The target is hydroxymyristoyl-ACP dehydratase from Guyparkeria.

Target sequence: MIDSPQPLAEWTPSPDMPVFRGHFPGNPLLPGAMLIDWAMSAYGDHLANTKAGGSGGADGVTAAPMAVRQARFPAPARPGIPLHLETQPARRGRTRLKVVATPAHGERHVVLDLLLEGQHTDPEATQ

Starting nanobody, numbered sequentially: QVQLVESGGGLVQAGGSLRLSCAASGSISSFSLMGWYRQAPGKQREVVATSSRTGIIIYADSVKGRFTISRDNDKNTVDLQMNNLKPEDTADYYCRASYFEGGSNFPTYWGQGTQVTVSS

Every structure and binding outcome here is a computational prediction, not a measurement.

## Variant 1

Problem: Do L33R and F100M favour or disfavour binding?

Solution: They disfavour it, the prediction says. In the starting design, our first template, L33 (CDR1) rests against the target's D37 and S41, and F100 (CDR3) against its W11 and W38. The variant cannot be placed reliably. Losing an aromatic partner for those tryptophans may matter, though either change could be responsible.

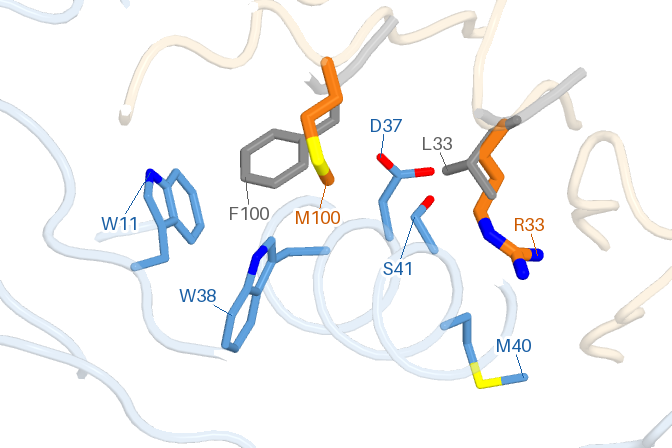
L33R and F100M near W11, D37, W38 and S41, with old side chains gray, new ones orange and target residues blue. Throughout, dashed lines are the polar contacts of just the one model drawn; only those that persist from model to model count as bonds in the text.

## Variant 2

Problem: Does N105H hurt binding?

Solution: No, predicted binding is essentially unchanged. In CDR3, asparagine grazes the target's S14 and M17, while histidine grazes W11. One marginal contact seems worth another, and the template stays.

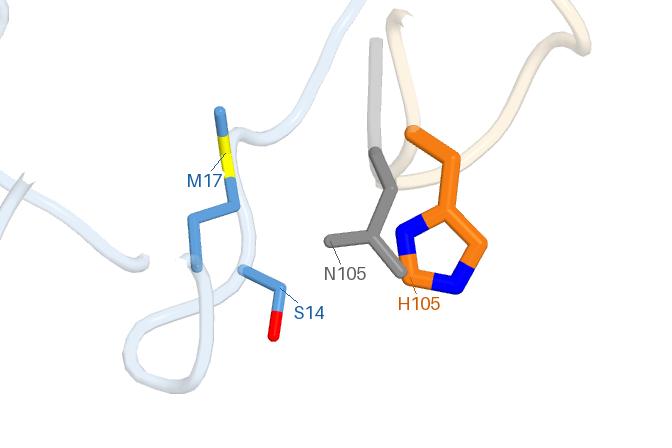
N105H with target S14 and M17.

## Variant 3

Problem: What would you anticipate from T54N with S104G?

Solution: A predicted improvement, so both are kept. In CDR2, N54 still touches the target's G44 and A48, but its longer amide hydrogen-bonds to D45, replacing threonine's bond to the G44 backbone. In CDR3, G104 retains a backbone bond to target S14 and loses one to W11. The D45 bond may help, but neither change is isolated.

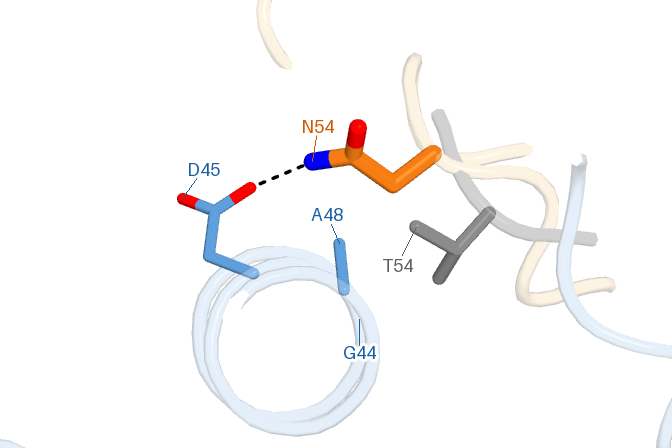
T54N with target G44, D45 and A48.

## Variant 4

Problem: G104K: gain, loss or wash?

Solution: A predicted loss. G104 bonds to the target's S14 backbone to backbone; with lysine, no dependable complex emerges. A long, charged side chain may not fit where the two loops meet.

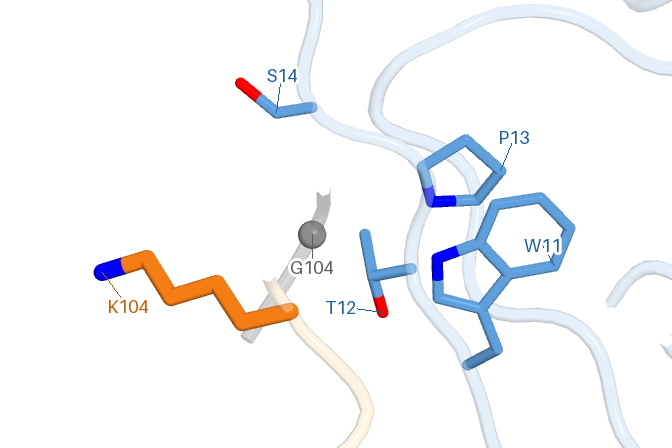
G104K beside target W11 through S14.

## Variant 5

Problem: A variant with L33F, I56Y, G103I and F106L binds about as well as the template. True or false?

Solution: False; it is predicted to bind far worse, with no trustworthy placement. In the template, L33 meets the target's D37, M40 and S41, and I56 (CDR2) meets M40, Y43 and G44. In CDR3, G103 skims target T12, and F106 lies against W11, M34 and D37. Three side chains grow and one loses its ring, so crowding and lost packing are both plausible.

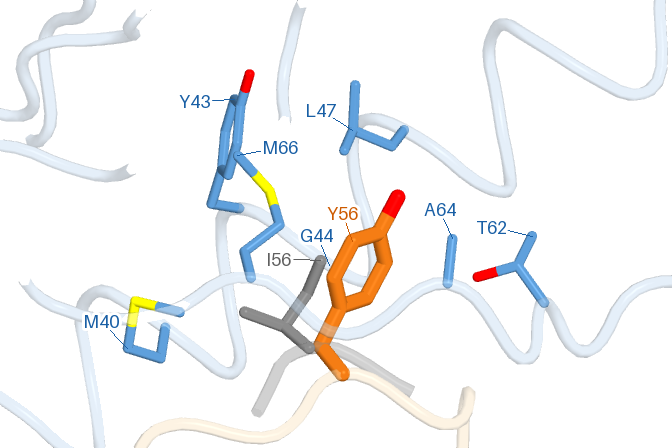
I56Y near target M40, Y43, G44 and L47.

## Variant 6

Problem: Does I56L favour or disfavour binding?

Solution: It favours predicted binding and joins the template. Both isomers contact the target's M40, Y43 and G44. Nearby, binder Y37 gains a hydrogen bond to target D37, and binder Y59 a backbone bond to M66. Moving the side chain's branch outward may let the neighbours settle better.

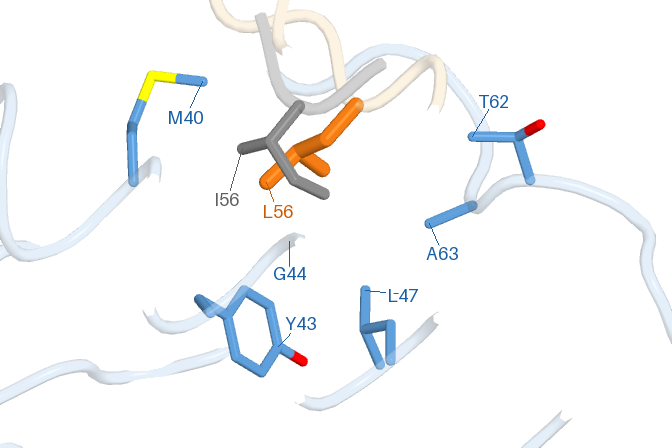
I56L with target M40, Y43 and G44.

## Variant 7

Problem: Does I57T hurt binding?

Solution: No, computed binding is about the same, and the template stays. This CDR2 residue loses contact with the target's P65 but keeps its backbone bond to M66, which needs no particular side chain. Binder R53 also loses its salt bridge to D45, at no evident cost.

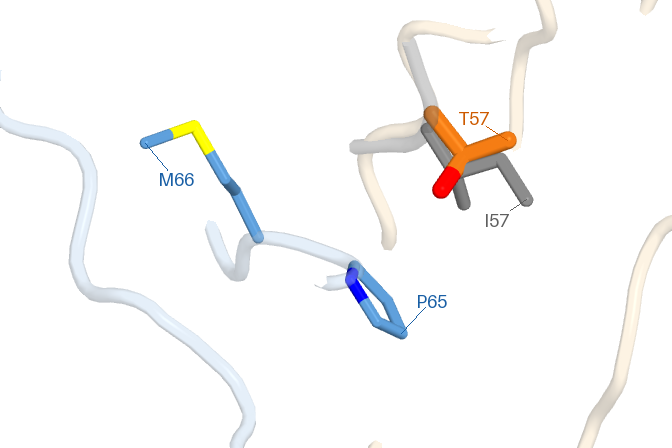
I57T with target P65 and M66.

## Variant 8

Problem: What would you expect from N54G with I58L?

Solution: A large predicted improvement, giving a new template. Glycine gives up the hydrogen bond to target D45 and only brushes G44, L47 and A48. Also in CDR2, L58 keeps target M40 and trades L116 for V68. The binder shifts, and its S32 (CDR1) now touches S41 and bonds to D45. A better overall fit seems likely, though the credit cannot be divided.

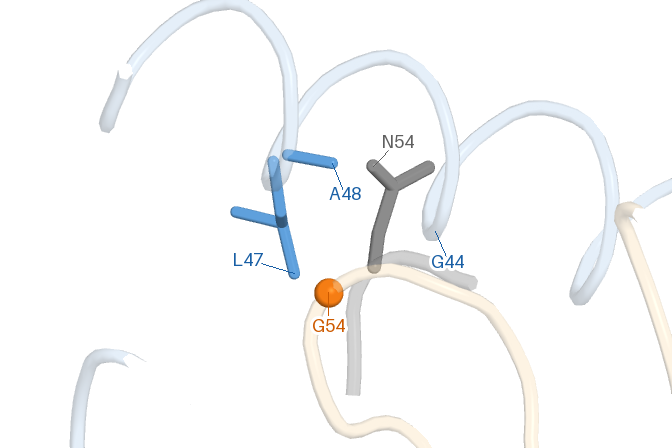
N54G near target G44, L47 and A48, with the old binder laid onto the new pose.

## Variant 9

Problem: S32N with G54N: gain, loss or wash?

Solution: A modelled loss. N32 lacks serine's hydrogen bond to target D45 and hardly reaches S41, while N54 fills in against G44 and A48. The binder moves, and its G55 loses a backbone bond to M66. The lost bonds may outweigh the added contact.

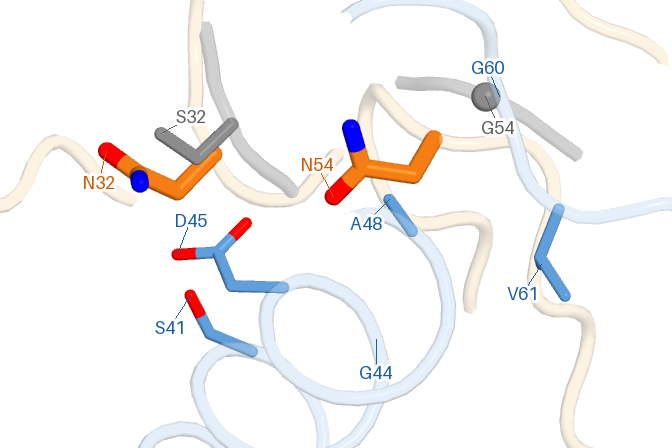
G54N and S32N near target S41, G44, D45 and A48, with the old binder laid onto the new pose.

## Variant 10

Problem: S32Y with T50P leaves binding about equal. True or false?

Solution: False; predicted binding is far worse, and no reliable arrangement is found. S32 had touched the target's S41 and bonded to D45, while T50 (CDR2) only skimmed M40. Tyrosine may be too large, or proline may distort the binder's backbone.

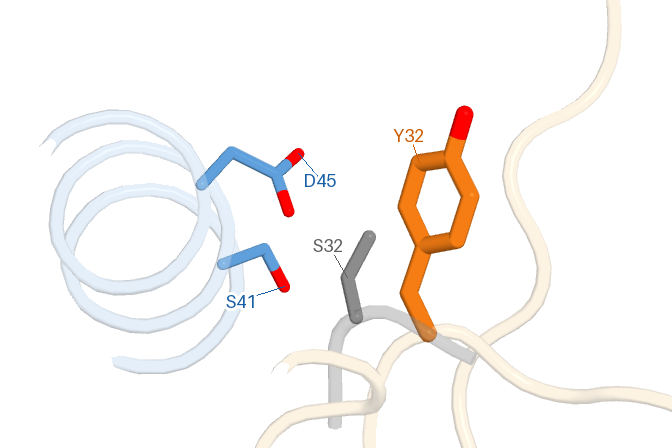
S32Y with target S41 and D45.

## Variant 11

Problem: Do S32H and G54W favour or disfavour binding?

Solution: They strongly disfavour it in the prediction, leaving the binder's position uncertain. Both put rings where small residues face a target helix, S32 at S41 and D45, and G54 at G44 and A48. There may be too little room.

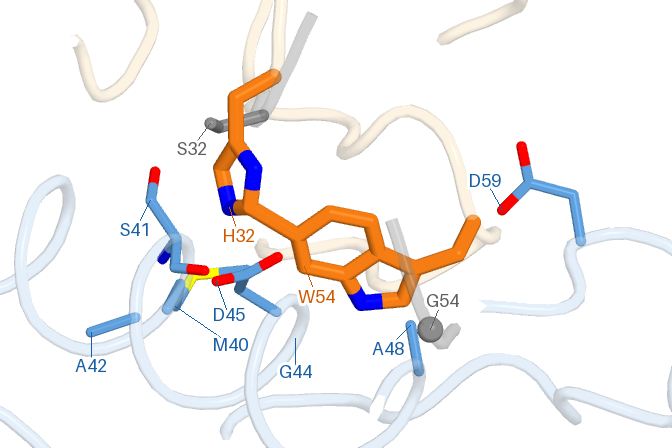
G54W and S32H near target S41, G44, D45 and A48.

## Variant 12

Problem: Do F100E and G104P hurt binding?

Solution: Yes, predicted binding falls sharply. The binder shifts, and E100 merely grazes target S41, abandoning phenylalanine's contacts with W11 and W38. Position 104 stays peripheral, near target W11. A carboxylate probably suits the tryptophans poorly, and proline may also constrain CDR3.

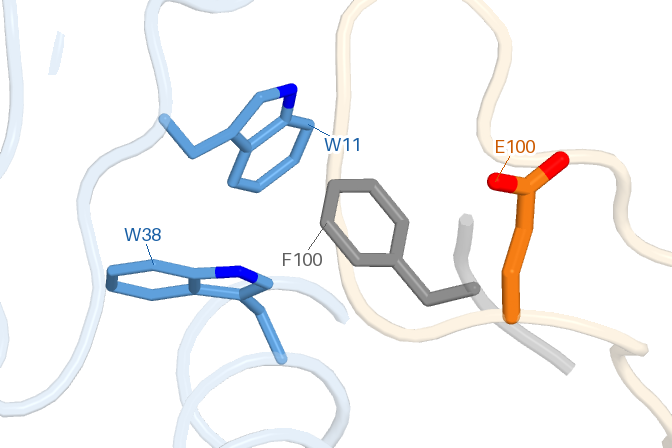
F100E with target W11 and W38.

## Variant 13

Problem: What would you anticipate from L56I with G104S?

Solution: Essentially no predicted change, so the template stays. I56 keeps the target's M40, Y43 and M66, exchanging G44 and L47 for L116. Like glycine, S104 makes only glancing contacts around target W11. Leucine's earlier advantage may depend on its surroundings.

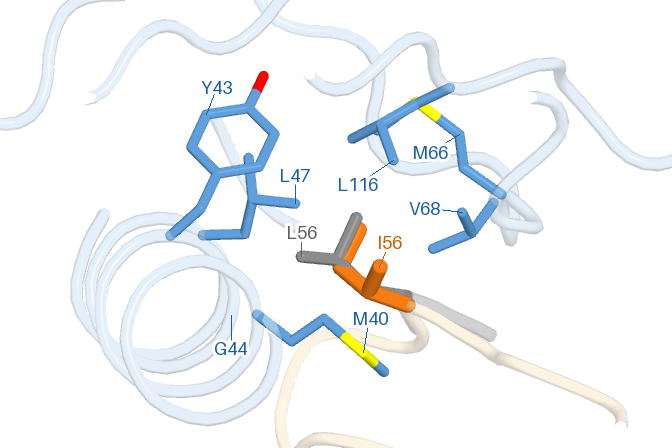
L56I among target M40, Y43, L47, M66 and L116.

## Variant 14

Problem: L56F with F100L: gain, loss or wash?

Solution: A large predicted loss, without a credible complex. L56 had nestled among the target's M40, Y43, G44, L47 and M66, and F100 against W11 and W38. The swap preserves composition, suggesting that where the ring sits matters more than total hydrophobicity.

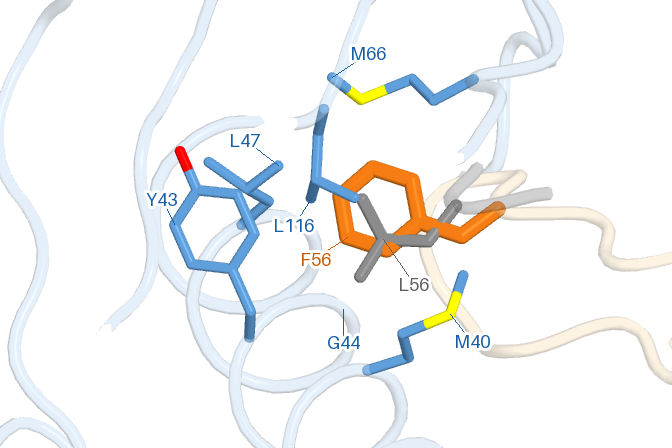
L56F among target M40, Y43, L47 and M66.

## Variant 15

Problem: The variant with T50H and S52R matches the template. True or false?

Solution: False; it is predicted to bind worse. Both CDR2 positions had scarcely met target M40. Now H50 grazes target D37, while R52 forms a salt bridge with D37, bonds to S41 and contacts M40. But the binder shifts, its L33 losing D37 and M40, and its S32 losing S41. The new contacts may cost more than they bring.

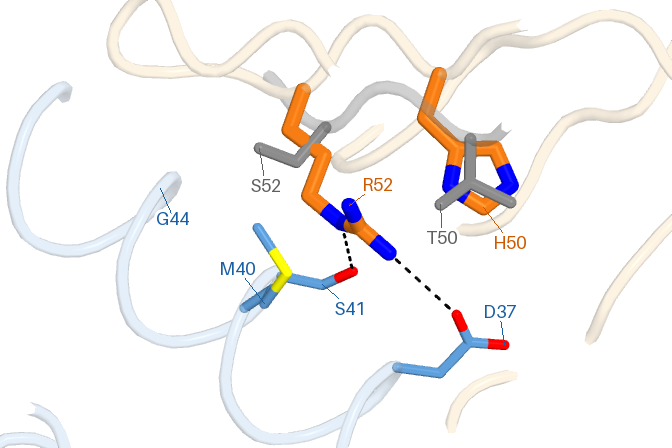
S52R and T50H near target D37, M40, S41 and G44.

## Variant 16

Problem: Do S32D, G54N, I57T and F106Y together favour or disfavour binding?

Solution: They favour predicted binding, and all are kept. Y106 retains the target's M34 and D37, adding a hydrogen bond to D37. N54 meets target G44 and bonds to the D45 backbone. T57 loses target A67 but keeps backbone bonds to M66 and V68. Binder G104 and N105 gain bonds to S14. These gains may offset D32, which replaces serine's bond to D45 with a like-charge approach, but no single change can claim the credit.

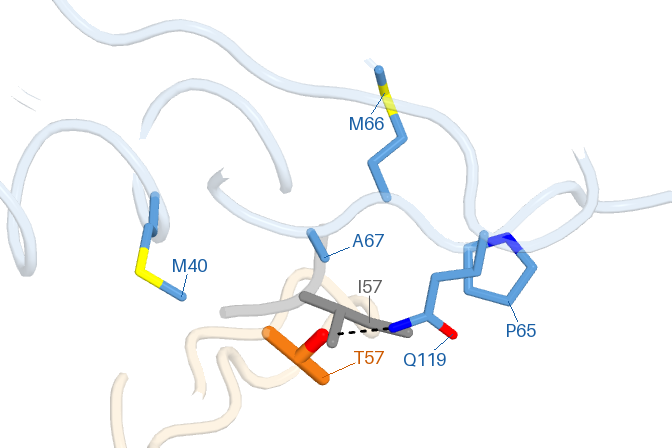
I57T near target P65, M66 and A67.

## Variant 17

Problem: Does L58P hurt binding?

Solution: Yes, predicted binding declines. Leucine reaches the target's I36, M40 and V68; proline reaches only M40. Binder T57 also loses its backbone bond to V68. The short, rigid ring probably underfills this hydrophobic patch and disturbs the strand pairing.

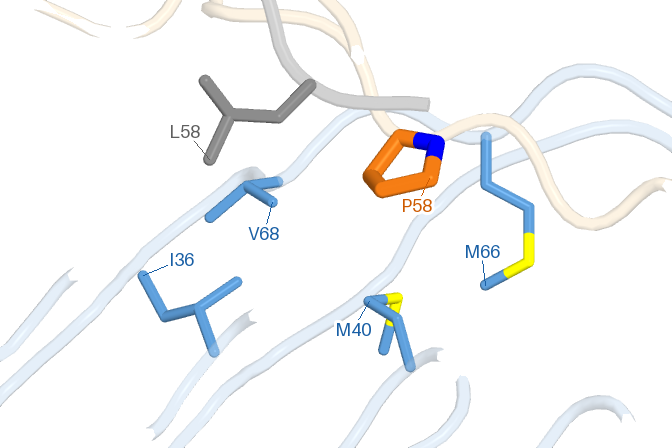
L58P with target I36, M40, M66 and V68.

## Variant 18

Problem: What would you expect from L33K, T50S, R96P and F100S?

Solution: A steep predicted decline, with no dependable placement. All four original residues approach the target's D37: L33 leans on it, T50 grazes it, R96 (CDR3) forms a salt bridge, and F100 touches it along with W11, W38 and S41. Removing both the charge partner and the aromatic ring plausibly undermines the interface.

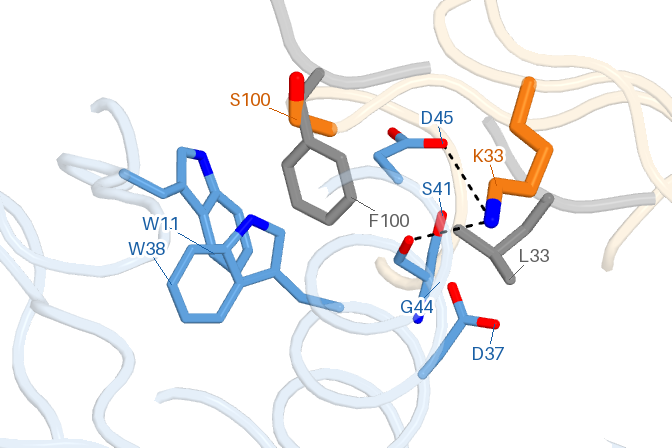
F100S and L33K near target W11, D37, W38 and S41.

## What the target wants

The best design is variant 16, with a confidently modelled interface and far better predicted binding than the start.

Final sequence: QVQLVESGGGLVQAGGSLRLSCAASGSISSFDLMGWYRQAPGKQREVVATSSRNGLTLYADSVKGRFTISRDNDKNTVDLQMNNLKPEDTADYYCRASYFEGGGNYPTYWGQGTQVTVSS

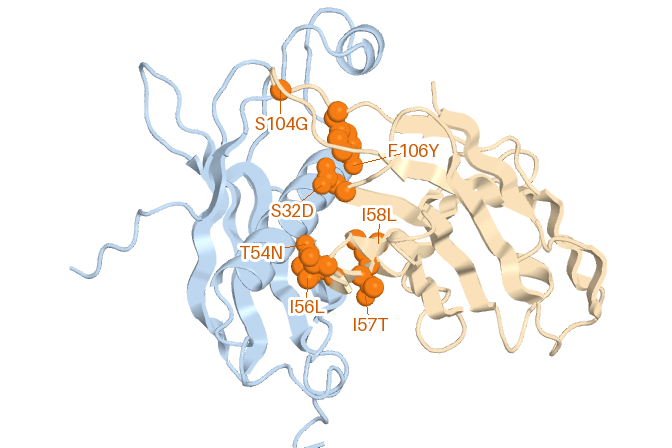
The final complex, target pale blue and binder pale orange, with side chains that differ from the start as orange spheres.

The predictions favour medium aliphatic side chains at binder positions 56 and 58, covering the target's M40, Y43, I36 and V68. Between them, isoleucine or threonine at 57 pairs its backbone with the strand at M66 and V68. Around target D37, the favoured design offers L33 for packing, R96 for charge and Y106 for a hydrogen bond, while F100 covers W11 and W38. Small residues suit binder position 104, and glycine or asparagine suits 54.

The predictions discourage lysine at 104 and proline at 58. Variants with rings at 32, 54 or 56, or without L33 or F100, also fare poorly, though always alongside other changes. Extra contacts appear useful only when the existing fit survives them.